# Archaeal DNA ligase D 3'-phosphoesterase domain: nanobody candidates

Target: DNA ligase D 3'-phosphoesterase domain-containing protein, from Archaea. Sequence: MPIFVVHSHFARNHHYDLRLEFNGALKSWAVPKEPPLNHGVKRLAIQVPNHPLSYAKFQGKIKEGYGKGIVKIWDKGTFKTISKSKNKIEVNFKGRKLKGRYALVLFRKPKQWLFFKEKI

Starting nanobody sequence: QVQLVESGGGLVQAGGSLRLSCAASGNIHNIAYMGWYRQTPGSQRELVATIGPGSSSYAGNTNYVDSVKGRFTISGDNAKNTVYLQMSSLKPEDTAVYYCNLLLINLGRFGAYDYWGQGTQVTVSS

The predicted pose of the binder on its target:
Amino acid sequence: MPIFVVHSHFARNHHYDLRLEFNGALKSWAVPKEPPLNHGVKRLAIQVPNHPLSYAKFQGKIKEGYGKGIVKIWDKGTFKTISKSKNKIEVNFKGRKLKGRYALVLFRKPKQWLFFKEKI
Amino acid sequence: QVQLVESGGGLVQAGGSLRLSCAASGNIHNIAYMGWYRQTPGSQRELVATIGPGSSSYAGNTNYVDSVKGRFTISGDNAKNTVYLQMSSLKPEDTAVYYCNLLLINLGRFGAYDYWGQGTQVTVSS
């Protein structure tokens, strides 16, 4: 089953990175606030370049540059793809924190998505 | 407020090498991804290589299109706010206008900002 990871990045601005395995790479979004655990909360998710699959296990200190800070794994697990199009990705998470049906919906092209838990 | 200055393009023989540079000026305090894209007439702009947070080619923060893997290397110099694309074993099909890109992630209310250079021509003759 495909893997996911959510990194918590303690840099100049604390944020989260959502990473989903598709086609042997990690499709990735920067999420300025904690991912939603309940329905009714929508988070901005800004698509960033894909990362190599090996990055899913990374934890530690980035010593230099724009992302200087500490990276921790906030959640990890597997997921099932319910549907996927250019503008919408629906998944069922099997994580420790992210559980159940979630959506990523592109709301401002080309990189601004909304990330939220679905009501079911 | 952010400006990108590209250099290093030109004409080169097949099998040759070029090094592209892109210097970013301005106040860069946000999460930044930098990269190189290329475009030929009649085609969409294509990703060539990106480098994520960090000042160097850490294996976990770089990405390449398959056609350049093993031939091109993206790297950064944090002291100069500069990203490089070292191009080796150049082929005629690498001929394109190469654009530098900077993606700034503003974690406040403003989201993301893309900045693009003017482009530099790379021409690989047979």
């Amino acid at each position: 089953m495909p893997i996911f990871v959510v990194h918590s990045h303690f840099a100049r601005n604390h944020h989260y990175d959502l990473r989903l395995e598709f086609n042997g790479a990690l499709k990735s979004w920067a999420v300025p606030k904690e991912p939603p655990l309940n329905h009714g909360v929508k988070r901005l998710a800004i698509q960033v370049p894909n990362h190599p699959l090996s990055y899913a296990k990374f934890q530690g200190k980035i010593k230099e540059g724009y992302g200087k800070g500490i990276v921790k794994i906030w959640d990890k697990g597997t997921f099932k793809t319910i549907s996927k199009s250019k503008n919408k990705i629906e998944v069922n998470f099997k994580g420790r924190k992210l559980k159940g049906r979630y959506a990523l919906v592109l709301f401002r092209k080309p990189k601004q998505w909304l990330f939220f838990k679905e009501k079911i | 407020q952010v400006q990108l200055v590209e250099s290093g393009g030109g004409l080169v023989q097949a099998g040759g090498s070029l090094r592209l540079s892109c210097a970013a000026s301005g106040n860069i305090h946000n999460i930044a991804y930098m990269g190189w894209y290329r475009q030929t007439p009649g085609s969409q702009r294509e990703l060539v290589a990106t480098i994520g947070p960090g000042s160097s080619s850490y294996a976990g923060n770089t990405n390449y299109v398959d056609s350049v893997k093993g031939r091109f290397t993206i790297s950064g110099d944090n002291a100069k706010n500069t990203v490089y694309l070292q191009m080796s074993s150049l082929k005629p099909e690498d001929t394109a206008v190469y654009y530098c890109n900077l993606l700034l992630i503003n974690l406040g209310r403003f989201g993301a900002y893309d900045y693009w250079g003017q482009g530099t021509q790379v021409t690989v003759s047979s």

The structures and binding effects described on this page were all computed; none was measured in the laboratory.

## Leu103→Ile

Leu103 sits in CDR3 of the nanobody. In the starting design, the first running best, it rested against the target's Val48 and the carbon chain of Lys111. The mutation kept the side chain oily and the same size but moved its branch point.

Variant Leu103→Ile, scored against the target: a predicted loss in affinity. The starting design stayed the running best. The model gave no trustworthy placement for Ile103, so its contacts cannot be read. One possible reason is that the changed shape fit this spot less well.

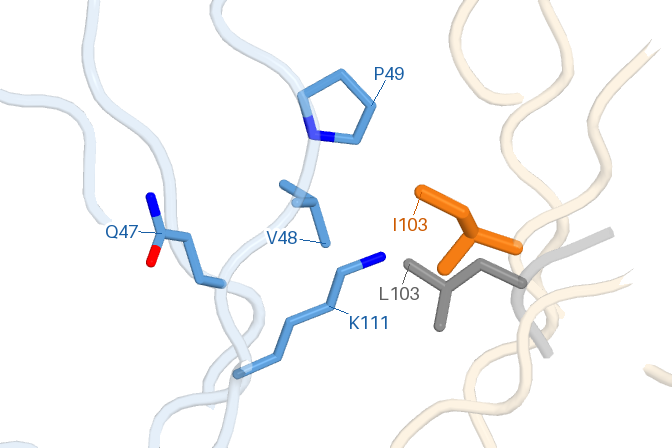
Leu103→Ile near the target's Val48 and Lys111, with the old side chain in gray, the new one in orange and the target's residues in blue. Each close-up shows one of several predicted models, with close polar atoms joined by dashes; the description keeps to bonds found in a majority of the models.

## Tyr33→Met

Tyr33, in CDR1, lay against the target's Val48, Pro49 and His51. Methionine replaced its aromatic ring with a flexible, non-polar chain.

Tyr33→Met: a much worse binder, by prediction. The mutation was not carried forward. No reliable pose emerged for Met33. The loss probably reflects the missing aromatic ring, since this was the candidate's only change.

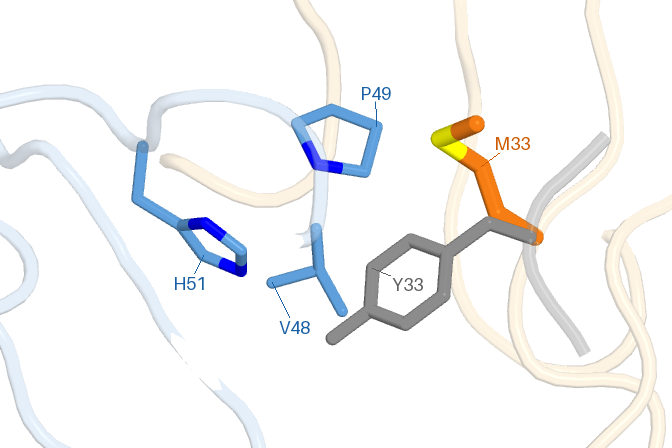
Tyr33→Met laid onto the earlier design's pose, beside the target's Val48, Pro49 and His51.

## Ile31→Leu + Leu107→Phe

Ile31, in CDR1, touched the target's His15. Leu107, in CDR3, reached Asn13, His15 and Pro32. The first mutation swapped one aliphatic side chain for another, and the second brought in an aromatic ring.

The effect of Ile31→Leu + Leu107→Phe on binding was predicted to be positive, and this candidate became the running best. Both new residues kept their predecessors' partners, while Tyr33 lost His51 and Ile105 lost Val48. The contact list therefore doesn't explain the gain. The larger ring of Phe107 may have covered more surface, but the two mutations were not separated.

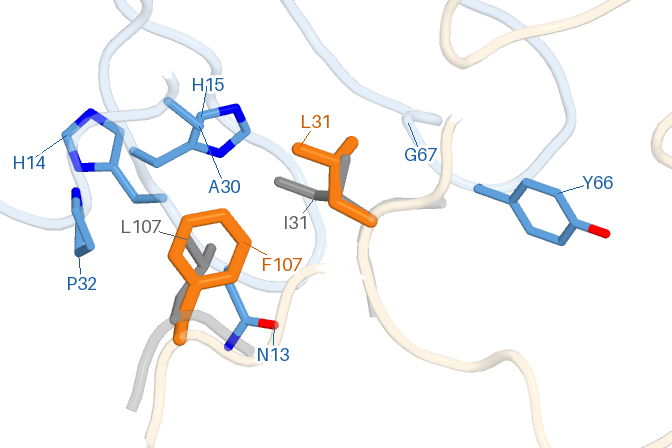
Ile31→Leu and Leu107→Phe near the target's Asn13, His15 and Pro32.

## Tyr33→Asp + Gly54→Ser + Ile105→Glu

In the running best, Tyr33 rested on the target's Val48 and Pro49, and Ile105 of CDR3 on Ile46. Gly54, in CDR2, made only slight contact with Ile62, Glu64 and Tyr66. This candidate placed acids at positions 33 and 105 and a small polar residue at 54.

Tyr33→Asp + Gly54→Ser + Ile105→Glu was likely a severe setback, according to the prediction, and the running best stood. None of the three new residues had a dependable placement. Putting negative charge where the nanobody had met non-polar target residues is a plausible cause, though the share of each mutation is unknown.

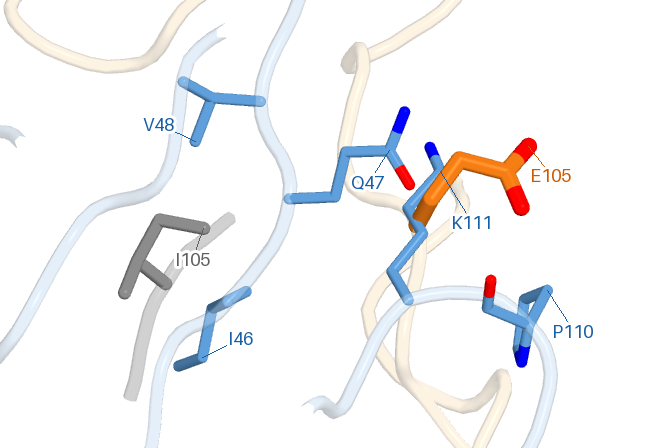
Ile105→Glu laid onto the earlier design's pose, near the target's Ile46, Val48 and Lys111.

## Tyr58→Gly

Tyr58, in CDR2, had only a light touch on the target's Phe58 in the running best. Glycine removed the whole side chain.

There was reason to expect, from the prediction, that Tyr58→Gly made binding to the target stronger, and it was carried forward. Gly58 itself had no lasting contact, but Tyr33 regained the target's His51. Tyr58 had contributed little, so its bulk may have cost more than it gave.

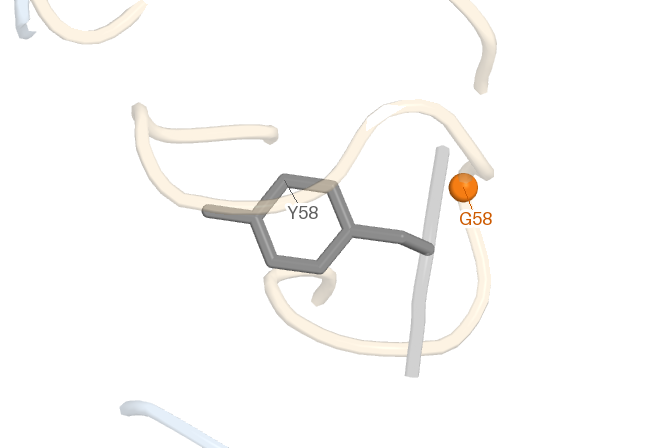
Tyr58→Gly, with the old binder laid onto the new pose; no target residue is close enough to be drawn.

## Asn30→Gly + Ser55→Gly

Asn30, in CDR1, lightly touched the target's Asn13 and Tyr66. Ser55, in CDR2, had no steady partner. Both mutations removed a small polar side chain.

Predicted engagement of the target by the Asn30→Gly + Ser55→Gly variant persisted essentially unchanged, and the running best was kept. Gly30 retained a faint contact with Tyr66 but lost Asn13, and Gly55 gained nothing. The original contacts were so slight that their loss probably mattered little.

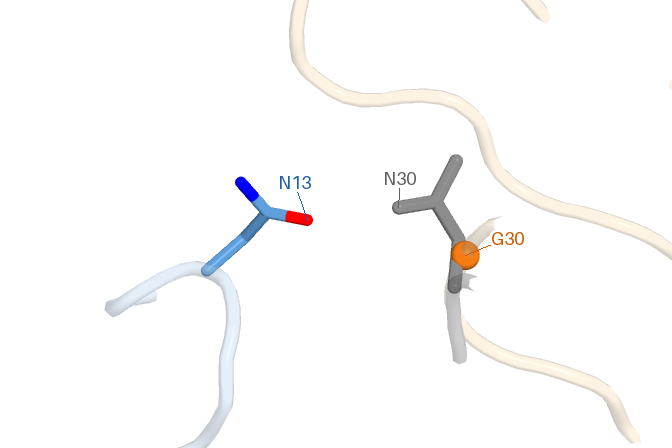
Asn30→Gly beside the target's Asn13.

## Asn30→Gly + Ala59→Trp + Ala112→Val

Asn30 again had its light contacts with the target's Asn13 and Tyr66. Ala59, in CDR2, had no steady contact, and Ala112, in CDR3, only brushed Ile46 and Gln112. Two of these mutations added non-polar bulk, and one removed a side chain.

Variant Asn30→Gly + Ala59→Trp + Ala112→Val, scored against the target: a large predicted gain in affinity. It became the running best. Trp59 now lay against the target's Tyr66 and Val112 against Ile46. Asn61 of the framework met His51 and Pro52, and Phe110 met Ile46. The added non-polar and aromatic surface likely helped, but the contributions of Trp59 and Val112 cannot be told apart.

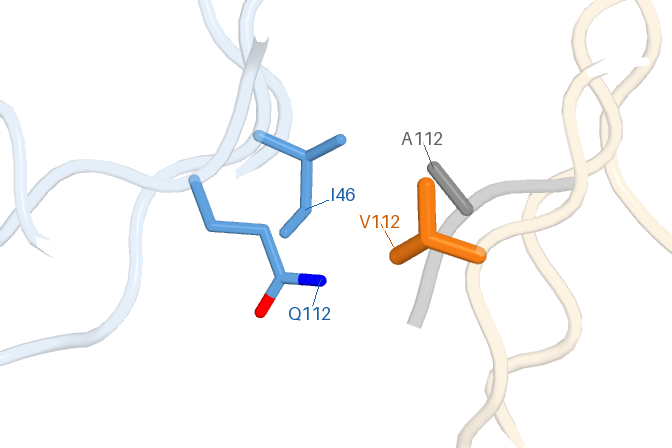
Ala112→Val near the target's Ile46 and Gln112.

## Ile28→Val + Tyr33→Trp + Ser57→Thr

Ile28, in CDR1, rested on the target's Tyr66, and Tyr33 on Val48, Pro49 and His51. Ser57, in CDR2, grazed Glu64. All three mutations were fairly conservative: a shorter aliphatic chain, a larger aromatic ring and an extra methyl group.

Ile28→Val + Tyr33→Trp + Ser57→Thr: a worse binder, by prediction, and not carried forward. All three new residues kept their predecessors' partners, and framework Asn78 gained Gly65. The contacts do not explain the decline.

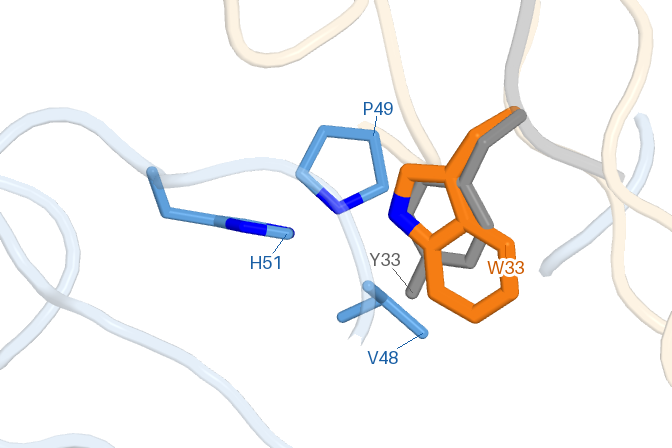
Tyr33→Trp beside the target's Val48, Pro49 and His51.

## Ser55→Trp + Val112→Met

Ser55 lightly touched the target's Lys61 and Ile62 in the running best, while Val112 sat against Ile46. The mutations put a large aromatic ring at 55 and a longer, flexible chain at 112.

The effect of Ser55→Trp + Val112→Met on binding was predicted to be strongly negative, so the running best stayed in place. Trp55 found no steady partner. Met112 held Ile46 and added Lys111, and Phe107 gained Ala30, but Phe110 lost both Leu44 and Ile46. The extra bulk may have disturbed the neighboring contacts, though which mutation did so is unclear.

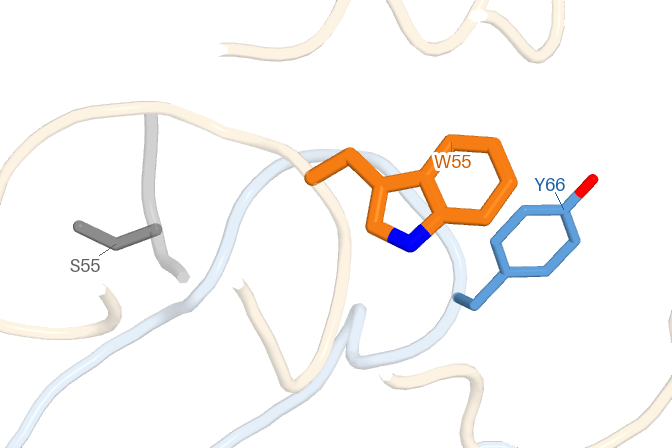
Ser55→Trp, with the old binder laid onto the new pose, near the target's Tyr66.

## Pro53→Ser + Trp59→Met

Pro53, in CDR2, lay on the target's Gly67, and Trp59 on Tyr66. Serine made position 53 smaller and polar, and methionine removed the aromatic ring at 59.

Pro53→Ser + Trp59→Met was likely a serious setback, according to the prediction, and was set aside. Ser53 made only faint contact with Tyr55, Ile62 and Gly67, and Met59 had no lasting contact. The target's His51 lost both Tyr33 and Asn61, and Asn61 also left Pro52. Val112 did gain Gln112. Loss of the aromatic partner for Tyr66 is a reasonable suspect, but Pro53→Ser may have contributed.

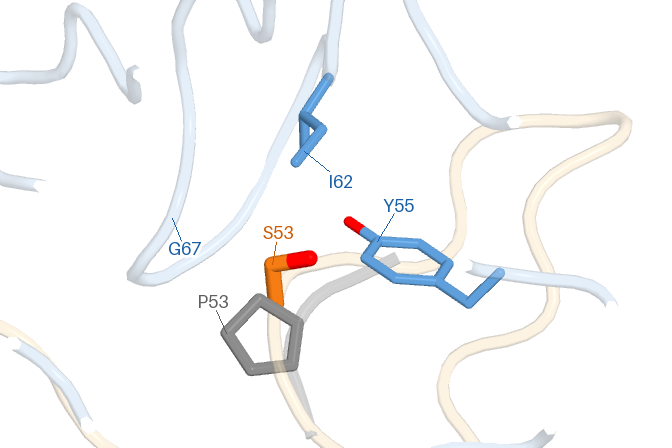
Pro53→Ser near the target's Tyr55, Ile62 and Gly67.

## Tyr33→Trp + Gly54→Leu + Phe107→Ala

Tyr33 touched the target's Val48, Pro49 and His51, Gly54 barely met Ile62, and Phe107 rested against Asn13, His15 and Pro32. The candidate enlarged the side chains at 33 and 54 and cut the one at 107 down to a methyl group.

There was reason to expect, from the prediction, that Tyr33→Trp + Gly54→Leu + Phe107→Ala made binding to the target much weaker. The running best did not change. The new residues could not be placed with confidence. Lost aromatic surface at 107 may have contributed, but the three effects cannot be separated.

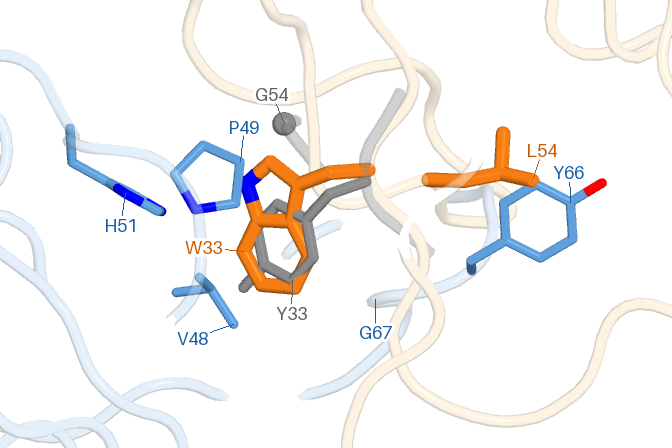
Tyr33→Trp and Gly54→Leu laid onto the earlier design's pose, near the target's Val48, Pro49, His51 and Tyr66.

## Ala32→Ser + Ile105→Leu

Ala32, in CDR1, rested on the target's Tyr66, and Ile105 on Ile46. The mutations added a hydroxyl group at 32 and shifted the branch point of the side chain at 105.

Predicted engagement of the target by the Ala32→Ser + Ile105→Leu variant waned, and the running best remained. Ser32 and Leu105 kept the same partners, but Phe110 lost Ile46. That lost non-polar contact may account for some of the decline; the responsible mutation is not known.

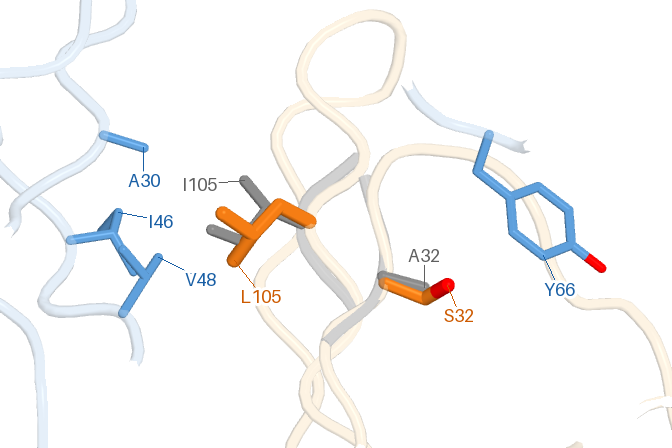
Ile105→Leu and Ala32→Ser near the target's Ile46, Val48 and Tyr66.

## Val112→Ile + Asp114→Thr

Val112 lay against the target's Ile46, and Asp114, also in CDR3, formed a salt bridge with Lys111. Isoleucine lengthened the aliphatic chain, while threonine removed the negative charge.

Variant Val112→Ile + Asp114→Thr, scored against the target: no appreciable predicted change in affinity. The running best was retained. Ile112 kept Ile46 and added Gln112, whereas Thr114 had no steady contact. The larger side chain may have offset the lost charge pairing, although the pair of mutations cannot prove it.

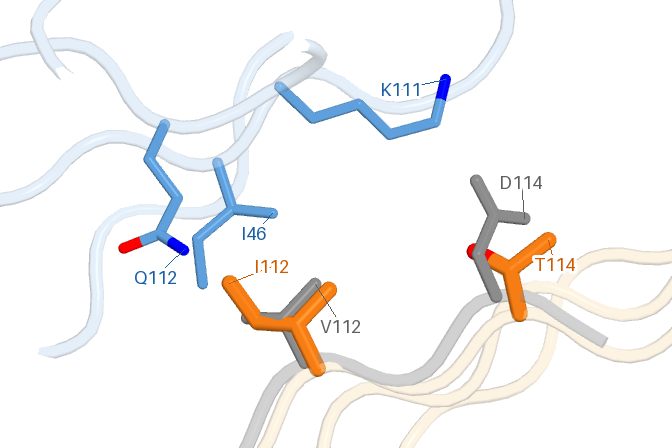
Val112→Ile and Asp114→Thr near the target's Ile46, Lys111 and Gln112.

## Thr50→Asn + Leu103→Gln + Phe107→His

Thr50, in CDR2, sat on the target's Pro49. Leu103 met Val48 and Lys111, and Phe107 met Asn13, His15 and Pro32. All three replacements were polar.

Thr50→Asn + Leu103→Gln + Phe107→His: a far worse binder, by prediction, and not carried forward. The model offered no pose worth reading for the new residues. Greater polarity at the formerly non-polar positions 103 and 107 probably suited their surroundings poorly, but no single mutation can be blamed.

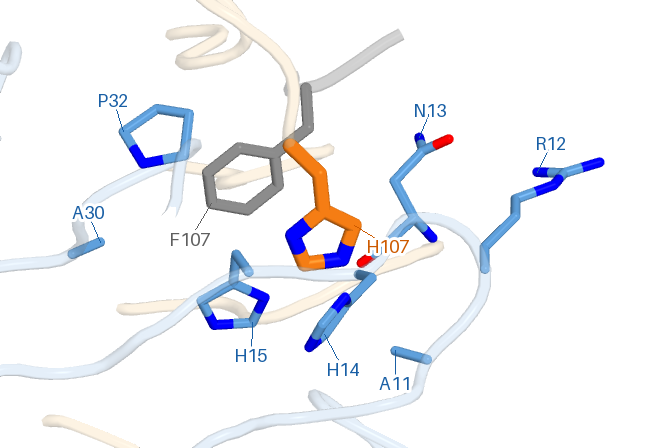
Phe107→His near the target's Asn13, His15, Ala30 and Pro32.

## Tyr33→Ser + Trp59→Val

Tyr33 rested on the target's Val48, Pro49 and His51, and Trp59 on Tyr66. Both mutations replaced an aromatic ring with a much smaller side chain.

The effect of Tyr33→Ser + Trp59→Val on binding was predicted to be strongly negative, leaving the running best as it was. Neither new residue was placed reliably. The loss of two aromatic contact surfaces is the likeliest explanation, without showing which mattered more.

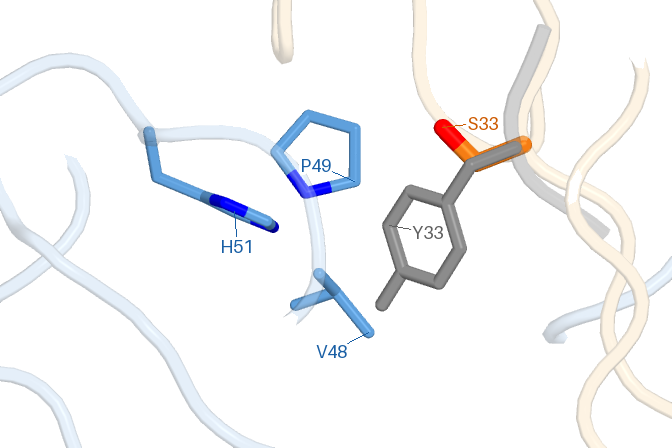
Tyr33→Ser laid onto the earlier design's pose, beside the target's Val48, Pro49 and His51.

## Gly58→Tyr + Trp59→Ala + Val112→Ala

Gly58 just touched the target's Glu64, Trp59 lay on Tyr66, and Val112 on Ile46. This candidate restored the starting residues at all three positions.

Gly58→Tyr + Trp59→Ala + Val112→Ala was likely a major setback, according to the prediction, and the running best held. Tyr58 met the target's Tyr55 and Phe58, Ala112 still reached Ile46, and Asn78 gained Gly65. Ala59, however, had no steady contact, and the contacts from Tyr33 and Asn61 to His51 and from Asn61 to Pro52 disappeared. The new Tyr58 contacts evidently did not compensate for the combined losses.

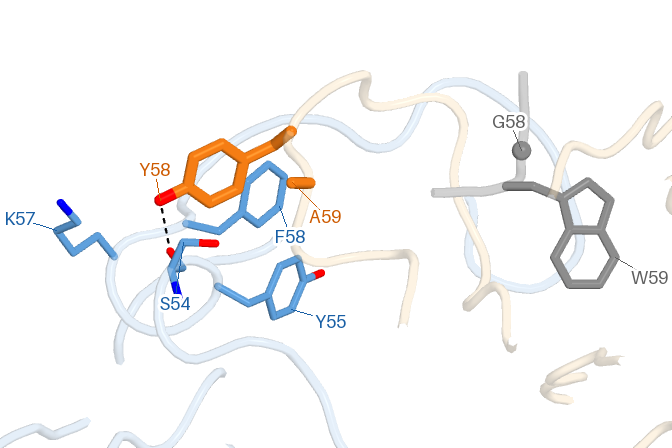
Gly58→Tyr and Trp59→Ala, with the old binder laid onto the new pose, near the target's Tyr55 and Phe58.

## Leu31→Val + Ser55→Gly + Val112→Leu

Leu31 rested on the target's His15, Ser55 lightly touched Lys61 and Ile62, and Val112 lay against Ile46. The mutations shortened one aliphatic chain, removed a small polar side chain and lengthened another aliphatic chain.

There was reason to expect, from the prediction, that Leu31→Val + Ser55→Gly + Val112→Leu made binding to the target stronger, and this became the running best. Val31 made only light contact with His15 and Tyr66, and Gly55 had no steady partner. Leu112 held Ile46 and added Gln112. Phe107 exchanged Asn13 for Ala30, while the backbone of Gly108 formed a hydrogen bond to Asn13. The longer Leu112 may have helped, but the gain belongs to the combination.

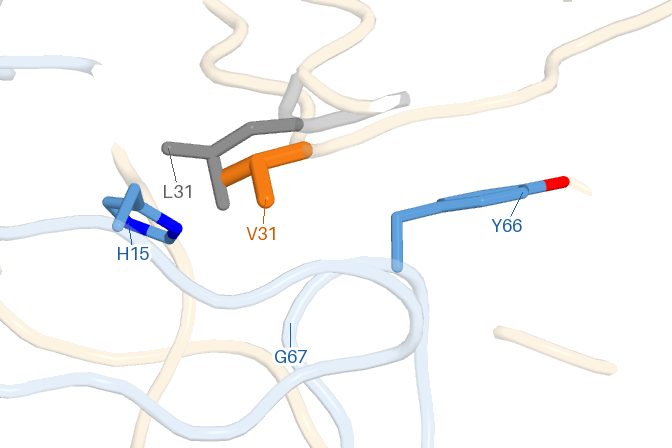
Leu31→Val near the target's His15, Tyr66 and Gly67.

## Val31→Ala + Thr50→Leu + Gly108→Pro

Val31 lightly touched the target's His15 and Tyr66, Thr50 rested on Pro49, and the backbone of Gly108 held its hydrogen bond to Asn13. The mutations trimmed position 31, made 50 larger and non-polar, and put a bulkier residue at 108.

Predicted engagement of the target by the Val31→Ala + Thr50→Leu + Gly108→Pro variant waned sharply, and it was not carried forward. No usable pose was obtained for the new residues. Proline's added bulk may have disturbed the backbone contact at 108, but the other two mutations could also have contributed.

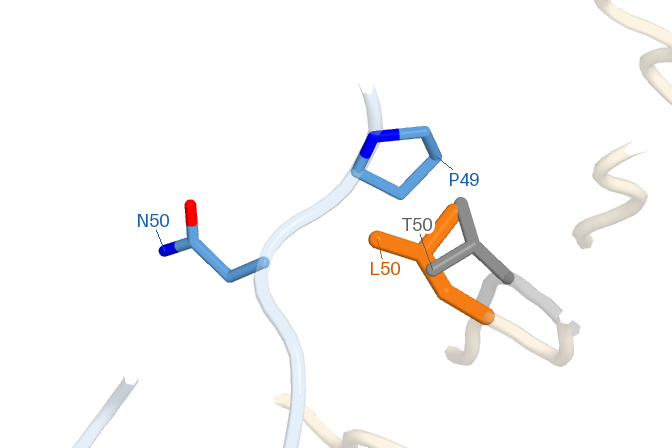
Thr50→Leu near the target's Pro49 and Asn50.

## The overall best

The overall best was the candidate that introduced Val31, Gly55 and Leu112, built on the earlier Gly30, Gly58, Trp59 and Phe107. It was predicted to bind far better than the starting design, with a confidently modelled interface.

Final sequence: QVQLVESGGGLVQAGGSLRLSCAASGNIHGVAYMGWYRQTPGSQRELVATIGPGGSSGWGNTNYVDSVKGRFTISGDNAKNTVYLQMSSLKPEDTAVYYCNLLLINFGRFGLYDYWGQGTQVTVSS

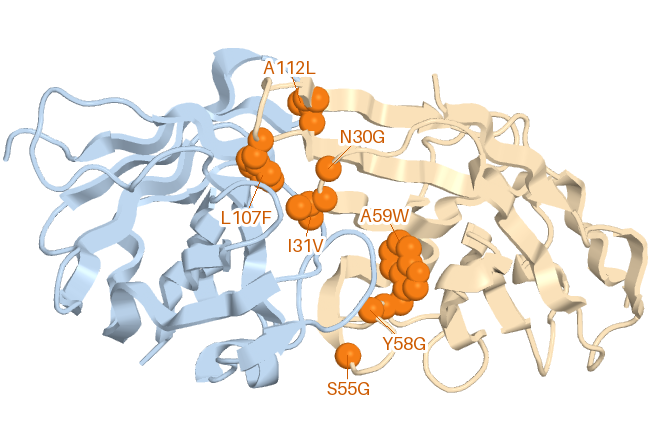
The whole final complex, with the target in pale blue, the binder in pale orange and the side chains that differ from the start as orange spheres.

## What this target wants from a binder

The predictions favor a largely non-polar, aromatic interface. Tyr33 should stay, facing the target's Val48 and Pro49: Met alone was much worse, and every candidate with Trp, Asp or Ser there also lost ground. Leu103 belongs beside Val48 and Lys111; even Ile alone was unfavorable.

Phe at 107 and Trp at 59, facing Tyr66, are favored with less certainty, because their gains and losses always came with other mutations. Position 112 favors a mid-sized aliphatic side chain near Ile46. Val and Leu arrived in improved candidates and Ile in a neutral one, whereas Ala and Met appeared in much worse ones. Ile105 is best left alone, as both candidates that changed it declined.

Gly is favored over Tyr at 58, the clearest case for removing bulk. Gly at 30 and 55 seems tolerated. Gly108 is worth keeping for its backbone hydrogen bond to Asn13, though Pro was tried only in company. The Asp114 salt bridge with Lys111 looks useful but perhaps not essential.

The main things to avoid are charged or polar replacements where the binder meets Ile46 and Val48, loss of the aromatic rings at 33, 59 and 107, and a bulky residue at 55 that finds no partner.